Mutating a helical minibinder against an ArsR family protein

The starting design was a helical minibinder of 87 residues, modelled with its first and fourth helices against an ArsR family regulatory protein from Maritimibacter. All structures and outcomes here were computed, so experiments might show different effects on binding.

Target sequence: MTAPDNRTLDLFEALGHPLRLRMVEMMAAVDDLACTTLEAELPIAKSTISYHVKILSQAGLIDVRRDGRWFNYRLRRDVLKDQLTDFAASLDQPRAASDARYSPAGAAGKRAG

Starting binder sequence: QNAVEDLEWLIWHFERVADDEEDKGGEFAKELEDIAENLRPYLEDLKRTGRKSEELKRLLREFEERVGKKSPELYNILKQMIEEVLQ

Here is the predicted structure of the unmutated complex.
């Protein structure tokens, strides 16, 4: 069990919404994503977008740069990757009670990215 | 906590909600634009002093109350970020 690590909880809460996953995927596709591009591509209210962008930012998953009256978003790729890798590594600690042959295939959960 | 960041997000959110309201012909679009503009001097003061003024808090509470009476839907969109600044 992870110690009280708000970053792990914040990670899964931030990613646990279809719109936020989609926004992360859009931000991952480029180096910097203009707020106007995000608003043009998603068929949802701009207020809904701003609410979800804030959640991603507060979870530490994106950088938000203000340029005048406009925002640009950048995914913190290494932060996100490190947190997911750490969580996956925590699953590789089977405890004492078992036959170690239990799950060699499920150890990493690695993705082509 | 980052009070400057909270207020920057609120101003941005008001601007996004104002655009949504204008697209719908909603009656609060102009007021939201005006409040977002009126909040910017408070943001500059907060950056300089590190303190949220009582006038800022009063302005936000009065607006939250007016919106809550007239449009529960709009209030639900705005309330969380307003309350974060009011803390």

Helix 1 supplied most of the contacts. Its Trp9 lay against the target's Val53, Lys54, Ser57, Val64 and Phe71, while its Asp20 hydrogen-bonded to the target's Lys46 and Ser47. From helix 4, Met81 rested on the target's Tyr51 and Lys54, and Glu84 formed a salt bridge with that lysine. Each step below mutated the best design so far, called the reference, and was compared with it.

Step 1. The binder received glutamate in place of Asp19, which had rested against the target's Lys46, and serine in place of Glu84, the partner of the target's Lys54. The predictions marked the pair as a loss for binding, and it was set aside. Glu19 still lay against Lys46, but Ser84 hardly reached Lys54. The missing salt bridge was the likelier cause, although the mutations were not tested separately.

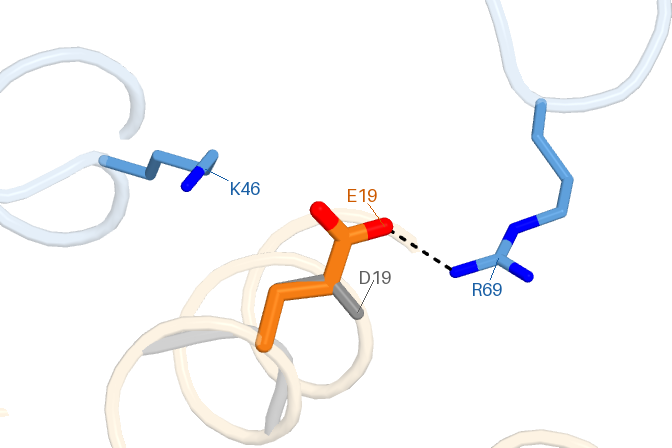
Glutamate in place of Asp19 near the target's Lys46 and Arg69, with the old binder laid onto the new pose (old side chain gray, new one orange, target residues blue). Only one of the repeated predictions is pictured each time, with dashes for its possible hydrogen bonds; the discussion ignores those that don't recur across predictions.

Step 2. Glycine went in place of Glu64, a residue of binder helix 3 with no steady target contact. With this mutation adopted, the target was predicted to be held more tightly, and the variant became the reference. Gly64 made no steady contact either, so the contacts did not explain the gain.

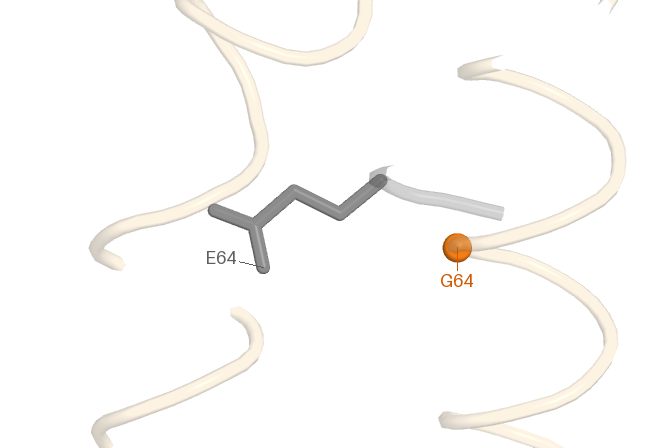
Glycine in place of Glu64, with no target residue close enough to be drawn.

Step 3. Tyrosine was put in place of both Arg40 in helix 2 and Ile77 in helix 4, which had only grazed the target's Arg69 and Ser47, respectively. With both present, the binder's modelled hold loosened greatly, and neither was kept. Tyr40 remained marginal, while Tyr77 met the target's Tyr51. The binder's Trp12 shifted from Cys35 toward Ser50, Val53 and Tyr73, and its Asp23 lost a salt bridge with Lys46. Disturbance of helix 1 may have been the cost, but it could not be assigned to either tyrosine.

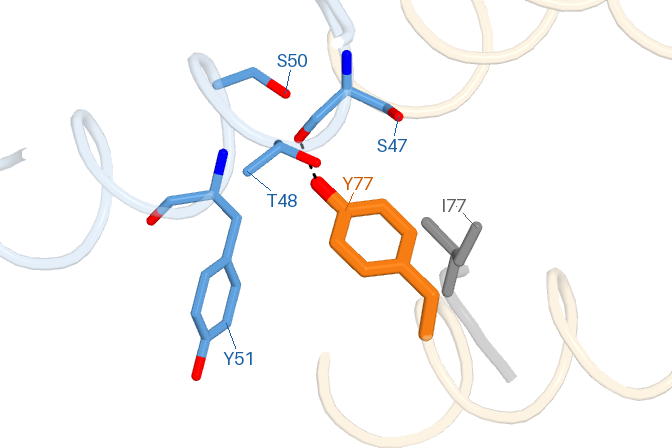
Tyrosine in place of Ile77, with the target's Ser47, Thr48, Ser50 and Tyr51.

Step 4. The binder took phenylalanine in place of His13, which had touched the target's Ser47 and hydrogen-bonded to Ser50, and valine in place of Leu32, which had no steady target contact. The variant outperformed the reference in predicted binding, and both mutations were carried forward. Phe13 gave up the hydrogen bond but packed against Ser47 and Tyr51, and the binder's Asp6 gained a hydrogen bond to Gln58, although some contacts of Trp9, Trp12 and Arg16 lapsed. A nonpolar ring plausibly suited the target's tyrosine better than histidine had, though Val32 may also have contributed.

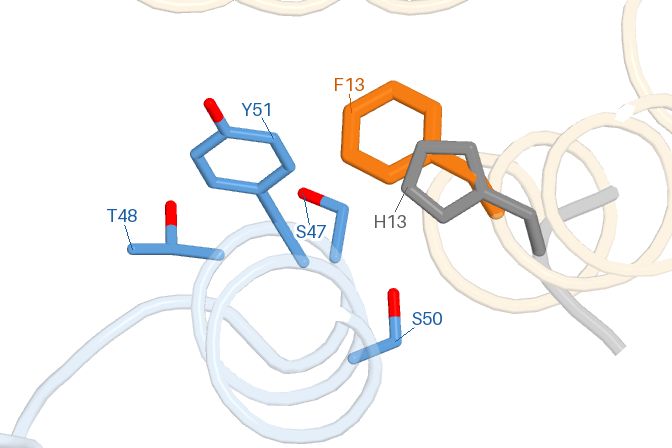
Phenylalanine in place of His13, with the target's Ser47, Thr48, Ser50 and Tyr51.

Step 5. Leucine was placed at the binder's amino terminus in place of Gln1, which had no steady contact with the target. For this variant, predicted binding stayed about the same, and the reference stood. Leu1 did not engage the target either, so its hydrophobic side chain probably had nothing there to bury itself against.

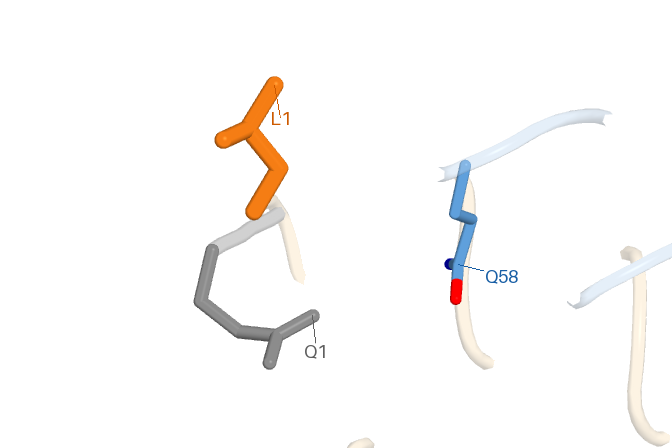
Leucine in place of Gln1, with the target's Gln58.

Step 6. Tyrosine went in place of Trp12, which had leaned on the target's Phe71, and in place of Ile77, which by now touched the target's Tyr51. The model rated the pair neutral for binding, and it was not kept. Tyr12 retained Phe71, reached Ser50 and hydrogen-bonded to Tyr73, while Tyr77 covered Thr48 and Tyr51. The added contacts brought no net benefit. That Tyr77 was tolerated here cast suspicion on Tyr40 in step 3, although the surrounding sequence had changed.

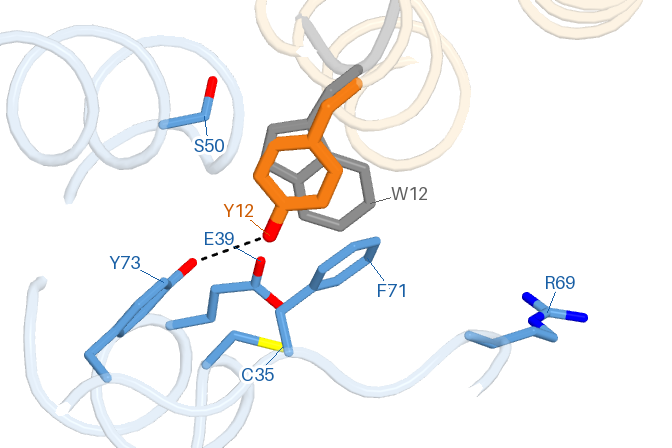
Tyrosine in place of Trp12, with the target's Cys35, Glu39, Ser50, Arg69, Phe71 and Tyr73.

Step 7. The binder received tyrosine in place of Asp23, which had a salt bridge with the target's Lys46, and isoleucine in place of Glu73, which had hydrogen-bonded to the target's Thr48. Were these adopted, the target was expected to be held more weakly, so the reference stayed. Tyr23 made no steady contact, and Ile73 only brushed Thr48. The binder's Asp19 and Glu21 took up salt bridges with Lys46, while Asp20 no longer packed against it. The new pairings apparently failed to repay the polar contacts removed.

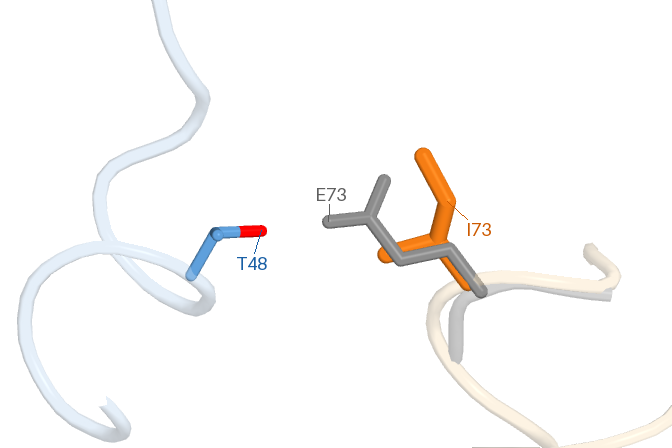
Isoleucine in place of Glu73, with the target's Thr48.

Step 8. Tyrosine was put in place of Asp20, which had nestled against the target's Ala45 and Lys46 and hydrogen-bonded to the backbone of Lys46 and Ser47, as well as to the Ser47 side chain. With this mutation present, the predicted hold loosened sharply, and it was discarded. Tyr20 hydrogen-bonded to Glu39, Ser50 and the Lys46 backbone, but no longer to Ser47. The binder's Trp9 also left Val53, and its Arg16 lost a salt bridge with Glu39. A small carboxylate is well suited to accepting hydrogen bonds where a helix begins, as the target's did here, and a bulky ring probably could not reproduce that fit.

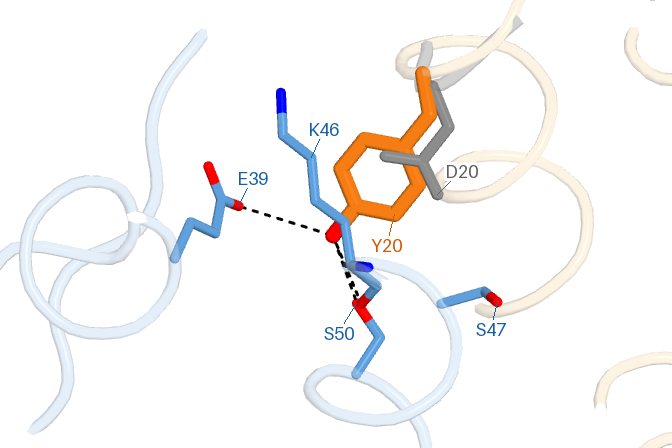
Tyrosine in place of Asp20, with the old binder laid onto the new pose and the target's Glu39, Lys46, Ser47 and Ser50 drawn.

Step 9. Glutamine went in place of Glu84, the binder's salt-bridge partner for the target's Lys54. The variant's computed binding paralleled that of the reference, which was retained. Gln84 hydrogen-bonded to Lys54 and Gln58. Taken with the serine of step 1, this suggested that a polar side chain long enough to reach the lysine mattered more than the charge itself.

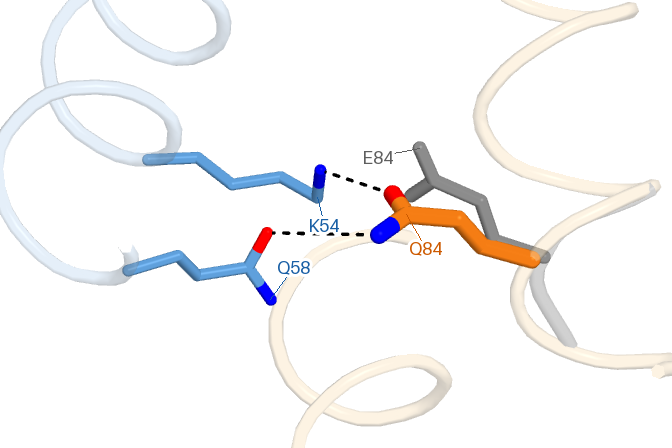
Glutamine in place of Glu84, with the target's Lys54 and Gln58.

Step 10. The binder took arginine in place of Glu5, which had made only glancing contact with the target's Gln58. For this variant, binding was predicted to persist essentially unchanged, and the mutation was dropped. Arg5 found no steady partner, and the binder's Trp9 slipped off Val64. The position seemed too peripheral for a charge reversal to matter.

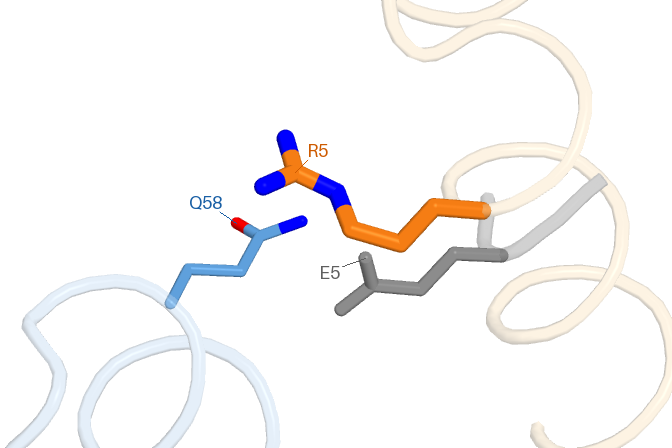
Arginine in place of Glu5, with the target's Gln58.

Step 11. Isoleucine was put in place of Trp12, which lay on the target's Phe71, and glutamate in place of Asp19, which by then scarcely touched the target's Lys46. The predictions counted the pair a gain for binding, and it formed the new reference. Ile12 kept the Phe71 contact, and Glu19 made a salt bridge with Lys46, although Trp9 lost touch with Ser57 and Arg16 with Ser50. Glutamate's extra methylene may have supplied the reach, and a smaller residue at 12 may have eased the fit. Neither was isolated, and Glu19 had formed no such bridge in step 1.

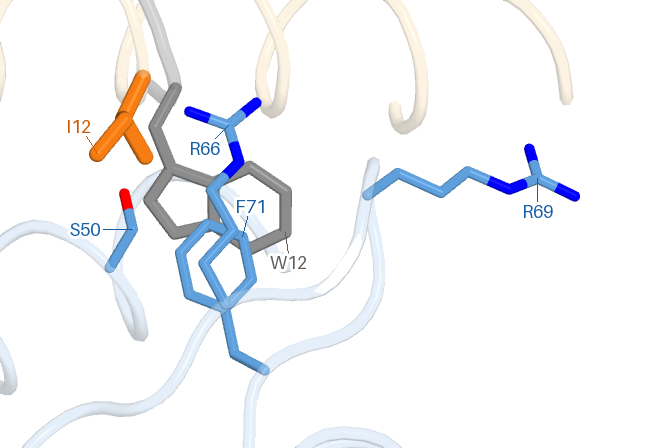
Isoleucine in place of Trp12, with the target's Ser50, Arg66, Arg69 and Phe71.

Step 12. The binder received glutamate in place of Phe13, which had packed against the target's Ser47 and Tyr51, and lysine in place of Glu15, which had a salt bridge with the target's Arg66. Had these been adopted, the target was predicted to be held far more weakly, and they were rejected. The variant could not be placed on the target with confidence, so no new contacts could be read. Burying a carboxylate at 13 or setting a positive charge opposite Arg66 could each have been responsible.

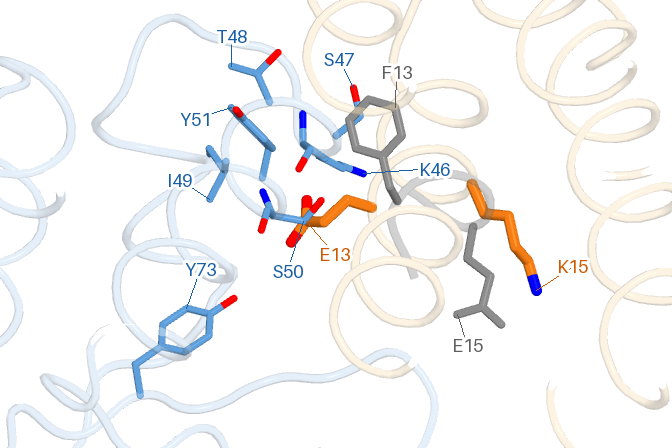
Glutamate in place of Phe13 and lysine in place of Glu15, laid onto the earlier design's pose, with the target's Lys46 through Tyr51 and Tyr73.

Step 13. Histidine went in place of Ile77, which had rested on the target's Tyr51, and glutamate in place of Gln80, which had hydrogen-bonded to the same tyrosine. With both present, the modelled hold stayed about level, and the reference was unchanged. His77 touched Thr48 and Tyr51, and Glu80 preserved the hydrogen bond. Each replacement apparently did much the same job as its predecessor.

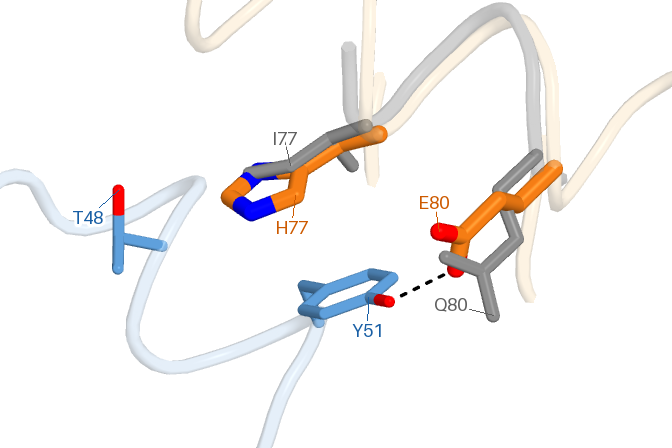
Histidine in place of Ile77 and glutamate in place of Gln80, with the target's Thr48 and Tyr51.

Step 14. The binder took valine in place of Ile12 and histidine in place of Val17, residues that had touched the target's Phe71 and Ser47, respectively. In predicted binding the variant roughly matched the reference, and it was not taken forward. Both new side chains kept the old partners, suggesting that neither position demanded an exact shape.

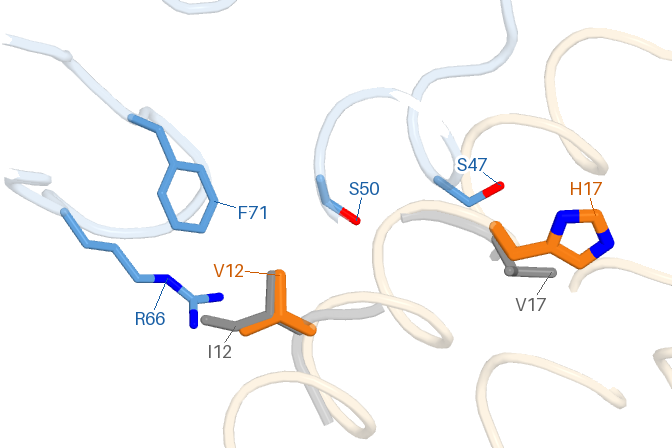
Valine in place of Ile12 and histidine in place of Val17, with the target's Ser47, Ser50, Arg66 and Phe71.

Step 15. Phenylalanine was put in place of Trp9, which had covered the target's Val53, Lys54 and Val64, and leucine in place of Phe13, which had met the target's Ser47 and Tyr51. For this variant, predicted binding deteriorated, and the reference stood. Phe9 lay on Lys54, Ser57 and Gln58, away from the valines, and Leu13 touched only Ser47. Both smaller side chains had surrendered hydrophobic packing, which probably explained the decline, though their shares were unknown.

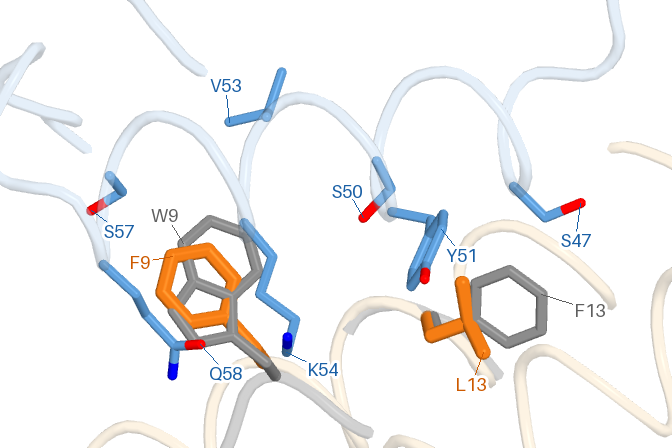
Phenylalanine in place of Trp9 and leucine in place of Phe13, with the target's Ser47, Ser50, Tyr51, Val53, Lys54, Ser57 and Gln58.

Step 16. The binder received tyrosine in place of Trp9, which sat on the target's Val53, Lys54 and Val64, and aspartate in place of Glu15, the partner of the target's Arg66. The model scored the pair as a setback for binding, and it was left out. Tyr9 touched Lys54 and hydrogen-bonded to Ser57 but, like Phe9, missed the valines. Asp15 barely reached Arg66. Both substitutes seemed to keep the right chemistry while lacking the reach.

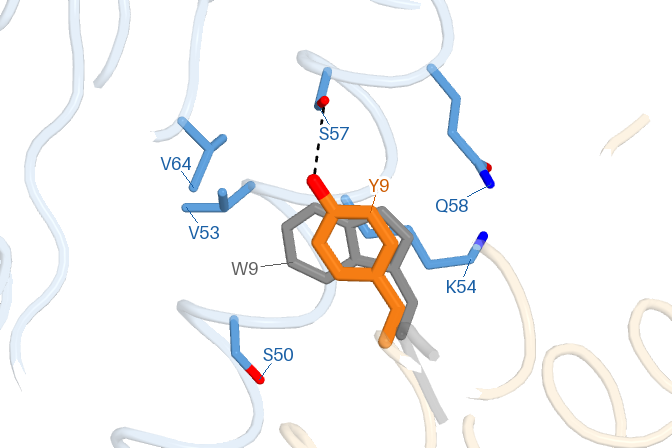
Tyrosine in place of Trp9, with the target's Ser50, Val53, Lys54, Ser57, Gln58 and Val64.

Step 17. Tyrosine went in place of Asp20, which was hydrogen-bonded to the target's Lys46 and Ser47, and glycine in place of Glu84, which paired with the target's Lys54. If these were adopted, the target was expected to be held much more weakly, and the reference remained. Neither new residue made steady contact, and the binder also lost Val17's packing on Ser47 and Glu19's salt bridge with Lys46. Step 8 suggested that Tyr20 could account for much of the damage, with Gly84 possibly adding to it.

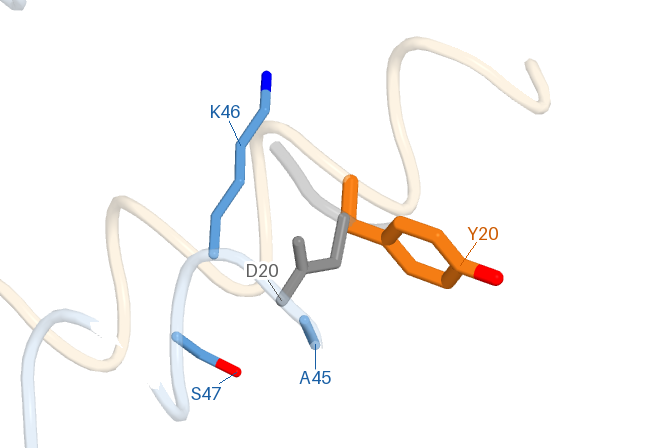
Tyrosine in place of Asp20, with the target's Ala45, Lys46 and Ser47.

The best design overall was the reference from step 11. It carried isoleucine in place of Trp12, phenylalanine in place of His13, glutamate in place of Asp19, valine in place of Leu32 and glycine in place of Glu64. Its predicted binding was far better than that of the start, and its interface was modelled with confidence.

Final binder sequence: QNAVEDLEWLIIFFERVAEDEEDKGGEFAKEVEDIAENLRPYLEDLKRTGRKSEELKRLLREFGERVGKKSPELYNILKQMIEEVLQ

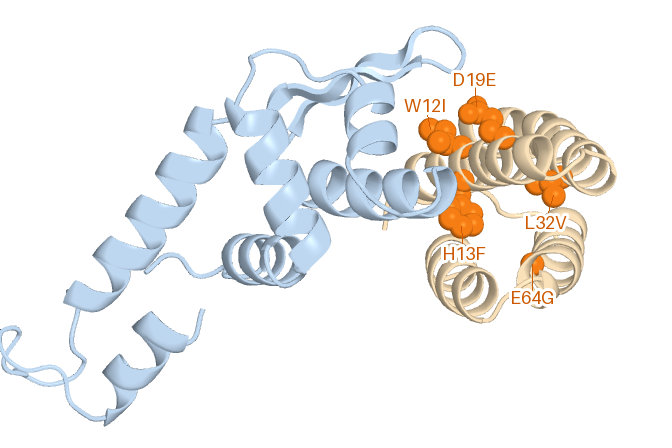
The whole final complex, with the target pale blue, the binder pale orange and the side chains that differ from the start as orange spheres.

Against this target, the predictions favored an interface carried by helix 1 and supported by helix 4. The clearest preference was for aspartate at binder position 20, hydrogen-bonded to the target's Lys46 and Ser47. Paired mutations pointed to tryptophan at 9, reaching the target's Val53 and Val64, and phenylalanine at 13, against its Tyr51. A modest hydrophobic residue at 12 sufficed for the target's Phe71.

Around this core, the predictions favored glutamate at binder position 15 for the target's Arg66, acidic residues at 19 and 23 for Lys46, a hydrogen-bonding residue at 73 for Thr48, and glutamate or glutamine at 84 for Lys54. Binder positions 1, 5, 17, 77 and 80 appeared more forgiving. The predictions counselled against a bulky ring at 20 and, on the evidence of pairs, against smaller rings at 9, a charge at 13, a shortened or reversed charge at 15, and side chains at 84 too short to reach the target's lysine.